Client: What is the starting design, and how does it sit on its target?

The target, a SnoaL-like domain-containing protein from Bacteroidota: MTNDKFRIVFEKYLDAFAKESPAEQEQLLNSSVAEDVIFTNPGVDGRGRSSLLAHATGFQKKFPGGYFRVNWFRQQHGQLLSEWTQYDQQGQALFTAHSYGRLNEDGLLIHLAGFWADGAV

The 75-residue starting minibinder: SLEYVSEEELEEAFDELDEAVDEAGYGPDDHPDDYFFAVAAMEAQEELEDPEQAQRLRRTALATALELTPRLRAQ

Predicted complex (target, then binder):
Amino acid sequence: MTNDKFRIVFEKYLDAFAKESPAEQEQLLNSSVAEDVIFTNPGVDGRGRSSLLAHATGFQKKFPGGYFRVNWFRQQHGQLLSEWTQYDQQGQALFTAHSYGRLNEDGLLIHLAGFWADGAV
Amino acid sequence: SLEYVSEEELEEAFDELDEAVDEAGYGPDDHPDDYFFAVAAMEAQEELEDPEQAQRLRRTALATALELTPRLRAQ
Repeated sequence: MTNDKFRIVFEKYLDAFAKESPAEQEQLLNSSVAEDVIFTNPGVDGRGRSSLLAHATGFQKKFPGGYFRVNWFRQQHGQLLSEWTQYDQQGQALFTAHSYGRLNEDGLLIHLAGFWADGAV
Repeated sequence: SLEYVSEEELEEAFDELDEAVDEAGYGPDDHPDDYFFAVAAMEAQEELEDPEQAQRLRRTALATALELTPRLRAQ
């Protein structure tokens, strides 16, 4: 029942935000999210890999060298729930938040929604 | 500072959310992602062994439920 494959897919998605090169970001998104992914976060929502890539590119402009680390990951019935922390380039924790997601039959993320109560650490 | 959230407080907020979802007329398969998150969070917070992780999840789930309920009722 535990499947490290799904955690790896979610971590690839998060890691796309940490790459400086849009080509590297796109490569990670191609192997982690569906072409028609739907994403919803408190400040950004959209549809499609292209829209998500633009969001990831924008993240690097706002938080140069920023990255994410998963604190815990839970999956069942094609749904995931995870807690992660955002870090700056110096490794300082900025805030901790939660994601809900759904995976399609190919094991790619088709829905992603982010949730945070207070935003900053 | 972050407030402590009890399981009882979260359950009460979730009960109100459930009522609002029913009143809004969602079918079982077309509930908003906020609702699915809240359901998953209720289950997960009972299973997390680290009390700080459980508290963080409860705070996020409570905030989500409290924001969604009045939004649904305003429709």

Consultant: Its second and third helices lie across the target's strands. Binder Phe37 nestles among target Leu81, His98, Tyr100 and Phe115, while binder Leu48, Gln53 and Leu57 meet target Trp72. Binder Asp33, Glu47 and Arg56 form salt bridges with target Arg102, Arg74 and Glu83, respectively. All structures and effects here are computed, by comparing predicted interfaces, rather than measured.

Client: With this design as the baseline, what does p.Phe36Tyr/p.Leu57Gln do to the binder?

Consultant: Predicted affinity decreases sharply, and no reliable pose emerges. In the baseline, Phe36 rests on target Tyr100, and Leu57 on target Trp72 and His98. A polar amide may suit those rings poorly.

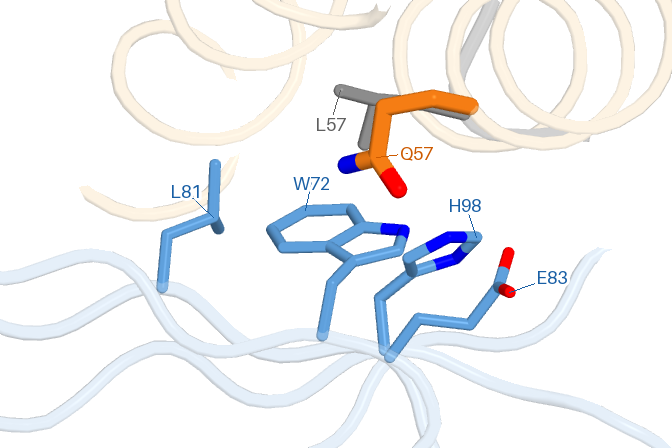
Close-up of p.Leu57Gln overlaid on the baseline pose (old side chain gray, new orange), with target Trp72, Leu81, Glu83 and His98 in blue. In every panel, a dashed line is a polar contact in that particular model; some don't hold up in repeat predictions, and the text doesn't count them.

Client: And p.Phe37Leu/p.Glu47Trp?

Consultant: It is a far poorer predicted binder. Leu37 keeps target Tyr100 and Phe115 but loses Leu81 and His98, while Trp47 only grazes target Arg74, without the salt bridge. Either loss could matter.

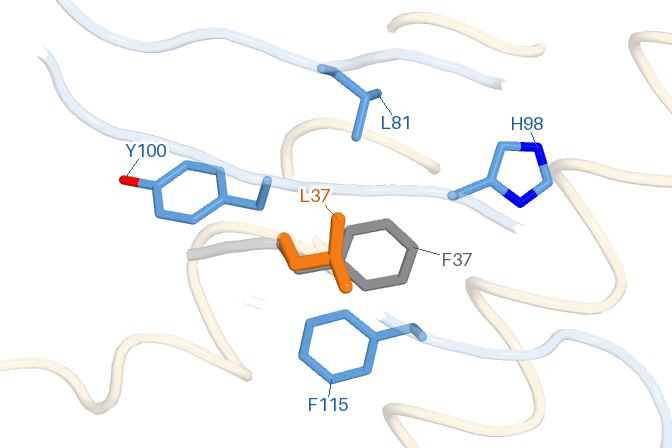
p.Phe37Leu with target Leu81, His98, Tyr100 and Phe115.

Client: What about p.Phe36Tyr/p.Leu62Arg?

Consultant: Predicted affinity increases, making this mutant the baseline. Tyr36 keeps the aromatic contact with target Tyr100, position 62 has no lasting target contact before or after, and binder Ala40 now meets target Leu81. Neither substitution can claim the gain alone, but Tyr36 is evidently tolerated, which casts suspicion on Gln57 earlier.

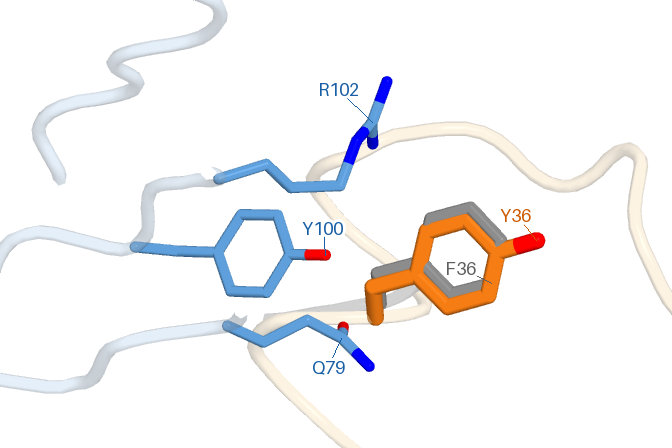
p.Phe36Tyr with target Gln79, Tyr100 and Arg102.

Client: How does p.Phe37Leu/p.Ala44Gln compare?

Consultant: It scores below the baseline. Leu37 again loses target Leu81 and His98, though it gains Ala113 and Gly114. Gln44 trades target Arg74 for Trp72 and Leu81, and binder Glu47 loses its salt bridge. The new contacts apparently fail to compensate.

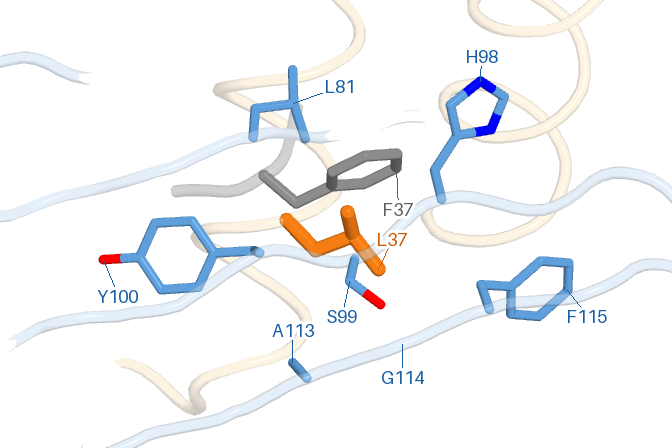
p.Phe37Leu with target Leu81, His98, Tyr100, Ala113, Gly114 and Phe115.

Client: Take p.Asp34Tyr/p.Leu68Gln.

Consultant: This mutant is more likely to bind, by the model, and becomes the baseline. Tyr34 lies against target Phe115, as Asp34 does, and a ring plausibly suits that nonpolar partner better than a carboxylate. Position 68 has no persistent target contact either way, but may still contribute.

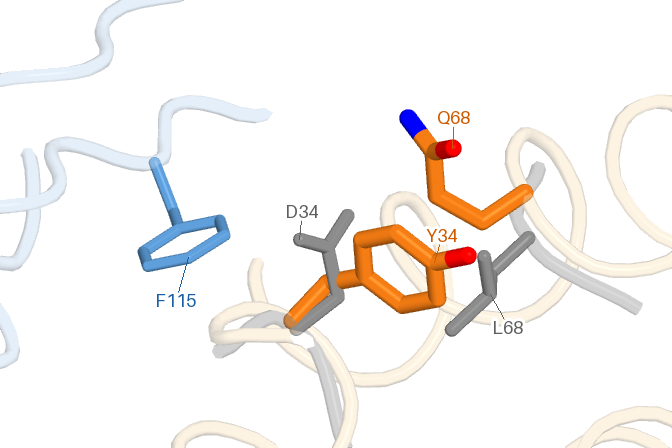
p.Asp34Tyr/p.Leu68Gln with target Phe115.

Client: What happens with p.Phe37Ile/p.Glu43Gln?

Consultant: Predicted affinity is much lower, and the placement is uncertain. Baseline Glu43 only brushes target Gln76, so the likelier cause is replacing Phe37's broad ring with a smaller, branched side chain.

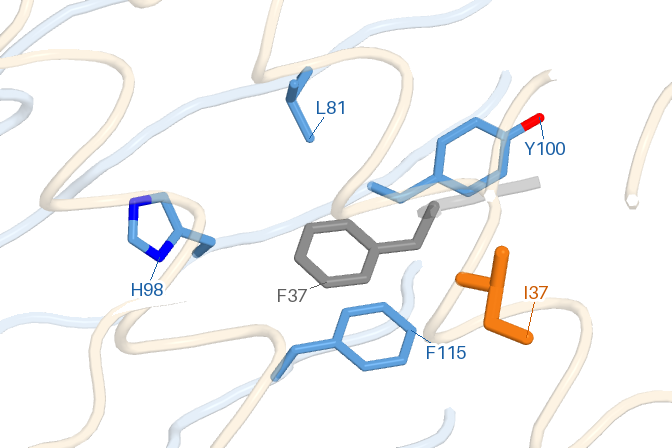
p.Phe37Ile overlaid on the baseline pose, with target Leu81, His98, Tyr100 and Phe115.

Client: And p.Tyr36Gln/p.Ala44Leu?

Consultant: That scores far below the baseline. Gln36 still touches target Tyr100, but without a ring. Leu44 adds target Trp72 and Leu81 to its Arg74 contact, yet binder Ala40 loses Leu81 and binder Glu47 loses Arg74. As with Gln44, extra bulk may crowd out the salt bridge.

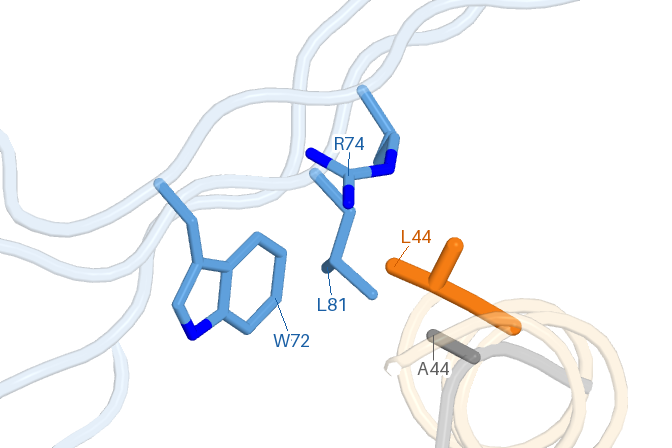
p.Ala44Leu with target Trp72, Arg74 and Leu81.

Client: What does p.Ala44Val/p.Arg56Tyr give?

Consultant: A much poorer predicted binder, with no dependable pose. Baseline Arg56 lies along target Glu83 and Thr96, pairing with Glu83's charge, which tyrosine cannot do. Valine also adds bulk beside target Arg74.

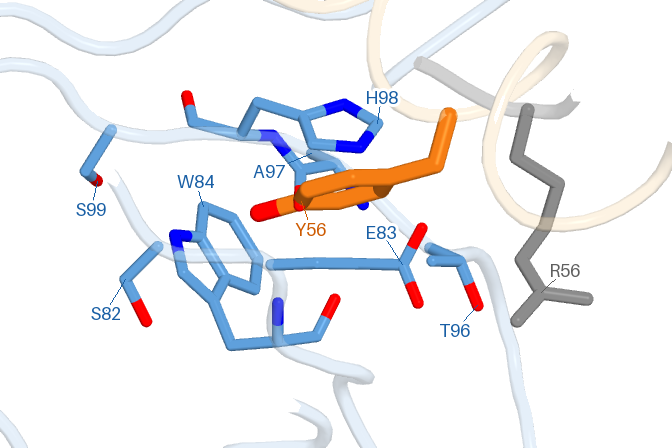
p.Arg56Tyr overlaid on the baseline pose, with target Glu83, Thr96 and His98.

Client: How about p.Tyr34Arg/p.Arg59Gln?

Consultant: Predicted affinity decreases steeply. Arg34 still contacts target Phe115, and position 59 just skims target Ala117 in both forms. Binder Glu47 and Arg56 lose packing against target Arg74 and Glu83, respectively. Phe115 may prefer a ring to either charge at position 34.

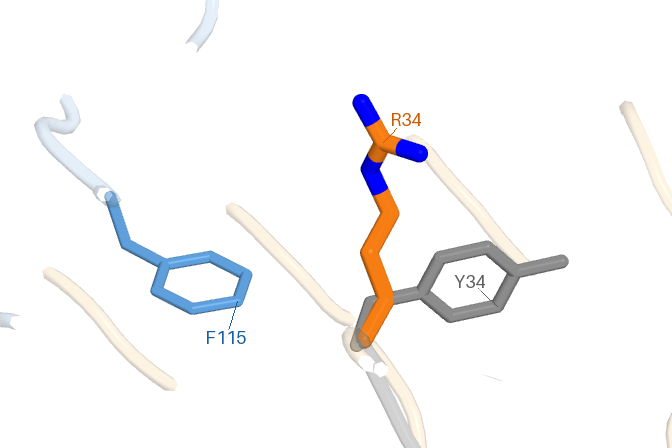
p.Tyr34Arg with target Phe115.

Client: And p.His31Asp/p.Phe37Ile?

Consultant: By the model, it is far less likely to bind, and its position is unresolved. His31, in a binder loop, has no stable target contact to lose. Ile37 repeats its earlier result with a different partner, again suggesting that this hollow needs the ring.

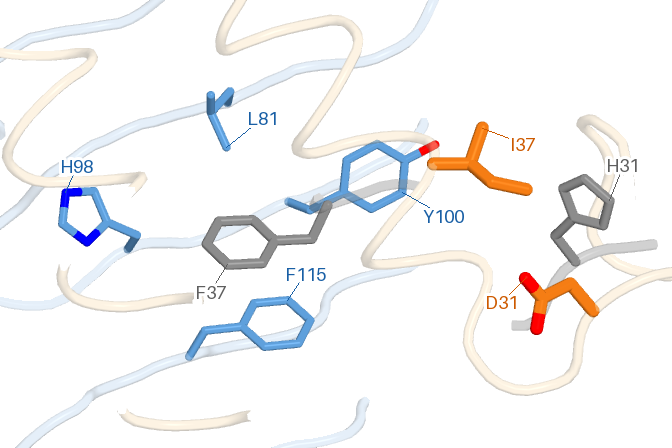
p.His31Asp/p.Phe37Ile overlaid on the baseline pose, with target Leu81, His98, Tyr100 and Phe115.

Client: What of p.Asp33Arg/p.Leu48Glu?

Consultant: Predicted affinity is far lower, without a trustworthy pose. Baseline Asp33 touches target Ala113 and no longer bridges to target Arg102, but arginine could still be repelled there. Glu48 swaps a hydrophobic loop contact with target Trp72 for a charge.

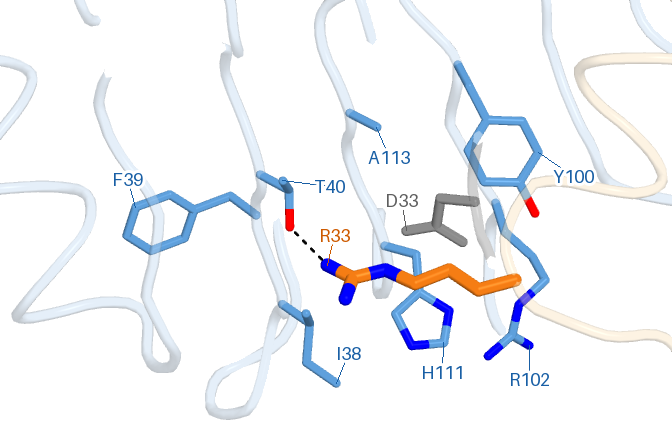
p.Asp33Arg with target Tyr100, Arg102, His111 and Ala113.

Client: How does p.Glu43Arg/p.Leu57Tyr fare?

Consultant: It scores far below the baseline and has no convincing placement. Glu43 has little contact to lose, whereas Leu57 fits among target Trp72, Leu81 and His98. Tyrosine may be too large for that space.

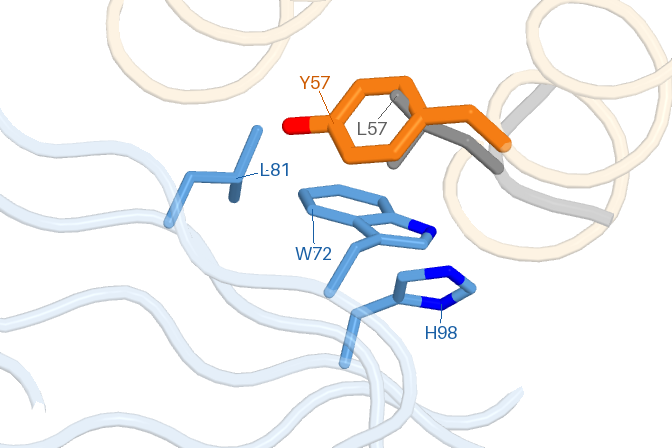
p.Leu57Tyr overlaid on the baseline pose, with target Trp72, Leu81 and His98.

Client: And p.Glu47Asp/p.Ala63Leu?

Consultant: Predicted affinity decreases greatly. The shorter Asp47 keeps the salt bridge to target Arg74 but loses the packing. Leu63 leaves target Ala117 and scarcely reaches Asp118, while binder Arg56 and Thr60 lose target Thr96 and Trp116, respectively. Keeping the charge pair is not enough here.

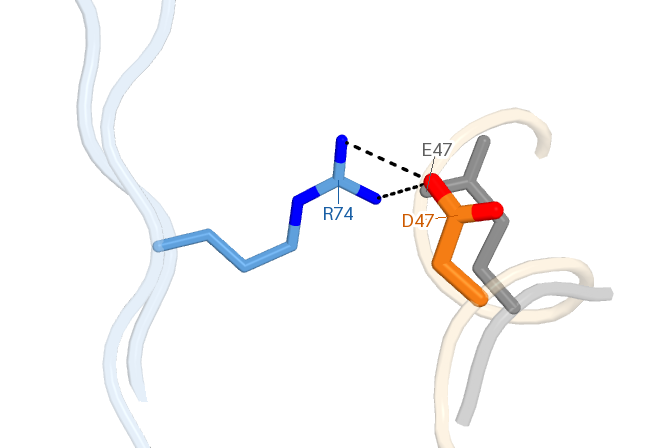
p.Glu47Asp with target Arg74.

Client: What comes of p.Ala44Phe/p.Gln53Leu?

Consultant: The mutant is a far poorer predicted binder, with no settled pose. Phenylalanine may not fit where Ala44 meets target Arg74, though changing Gln53's contact with target Trp72 could also hurt.

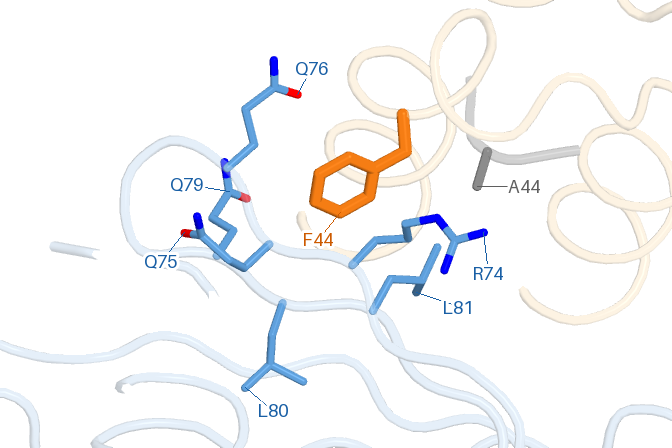
p.Ala44Phe with target Arg74, Gln76 and Leu81.

Client: And p.Glu47Arg/p.Leu48His?

Consultant: The model finds it much less likely to bind and cannot place it reliably. Arg47 presumably turns attraction to target Arg74 into repulsion, and His48 offers target Trp72 a more polar partner than leucine.

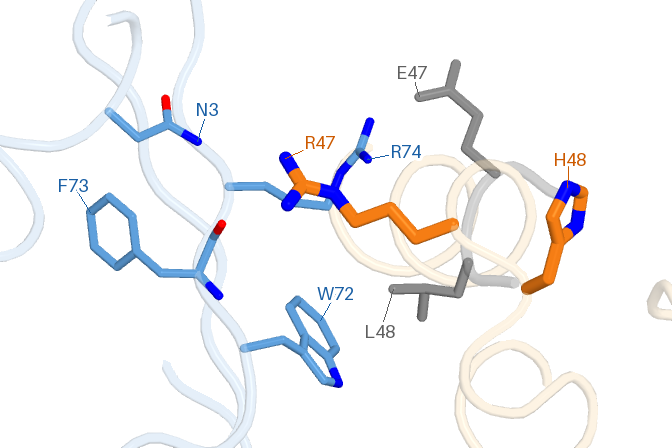
p.Glu47Arg/p.Leu48His overlaid on the baseline pose, with target Trp72, Phe73 and Arg74.

Client: What about p.Glu46Ala/p.Pro51Glu?

Consultant: Predicted affinity is much lower. Neither position, in helices two and three respectively, holds a consistent target contact before or after, so the contacts do not explain this.

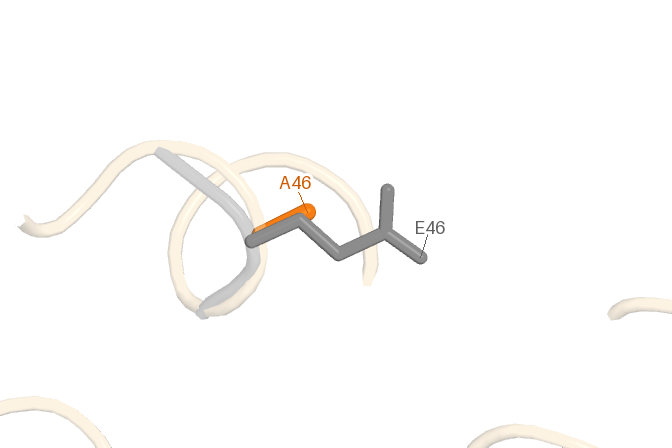
p.Glu46Ala, with no target residue near enough to draw.

Client: And p.Glu43Tyr/p.Leu57Thr?

Consultant: It scores far below the baseline, and no firm pose is found. Tyr43 adds bulk near target Gln76, while the small, polar Thr57 probably underfills leucine's space among target Trp72, Leu81 and His98.

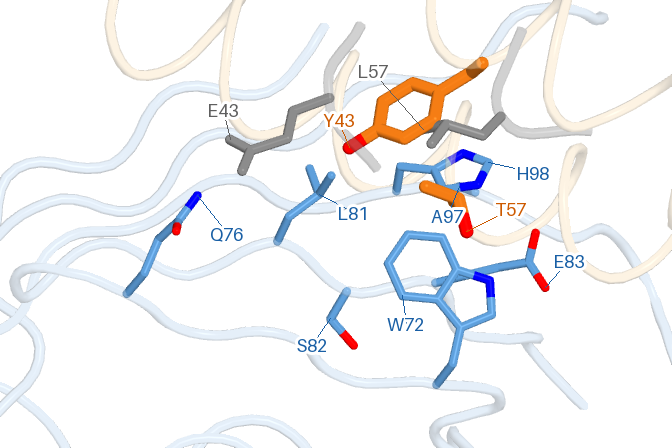
p.Glu43Tyr/p.Leu57Thr overlaid on the baseline pose, with target Trp72, Gln76, Leu81 and His98.

Client: Which design is best overall?

Consultant: The one carrying p.Asp34Tyr/p.Phe36Tyr/p.Leu62Arg/p.Leu68Gln. Its predicted affinity is far higher than the starting design's, and its interface is confidently modelled.

Its sequence: SLEYVSEEELEEAFDELDEAVDEAGYGPDDHPDYYYFAVAAMEAQEELEDPEQAQRLRRTARATALEQTPRLRAQ

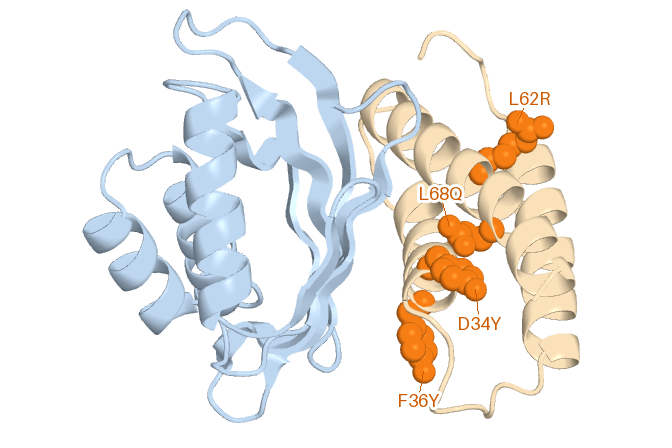
The final complex, target pale blue and binder pale orange, with side chains that differ from the start as orange spheres.

Client: So what does this target want from a binder?

Consultant: The substitutions come in pairs, so individual preferences are inferences. The predictions favor aromatic side chains on helix two: Tyr34 against target Phe115, Tyr36 against Tyr100, and Phe37 among Leu81, His98, Tyr100 and Phe115. They favor leucines at binder positions 48 and 57 beside target Trp72, and complementary charges, with binder Glu47 facing target Arg74 and binder Arg56 facing target Glu83. Binder Thr60 hydrogen-bonds to target His98, though no mutant tests it.

They argue against shrinking Phe37, enlarging Ala44, making either leucine more polar, or disturbing those salt bridges. Extra contacts from one side chain seem a poor trade when its neighbors lose theirs.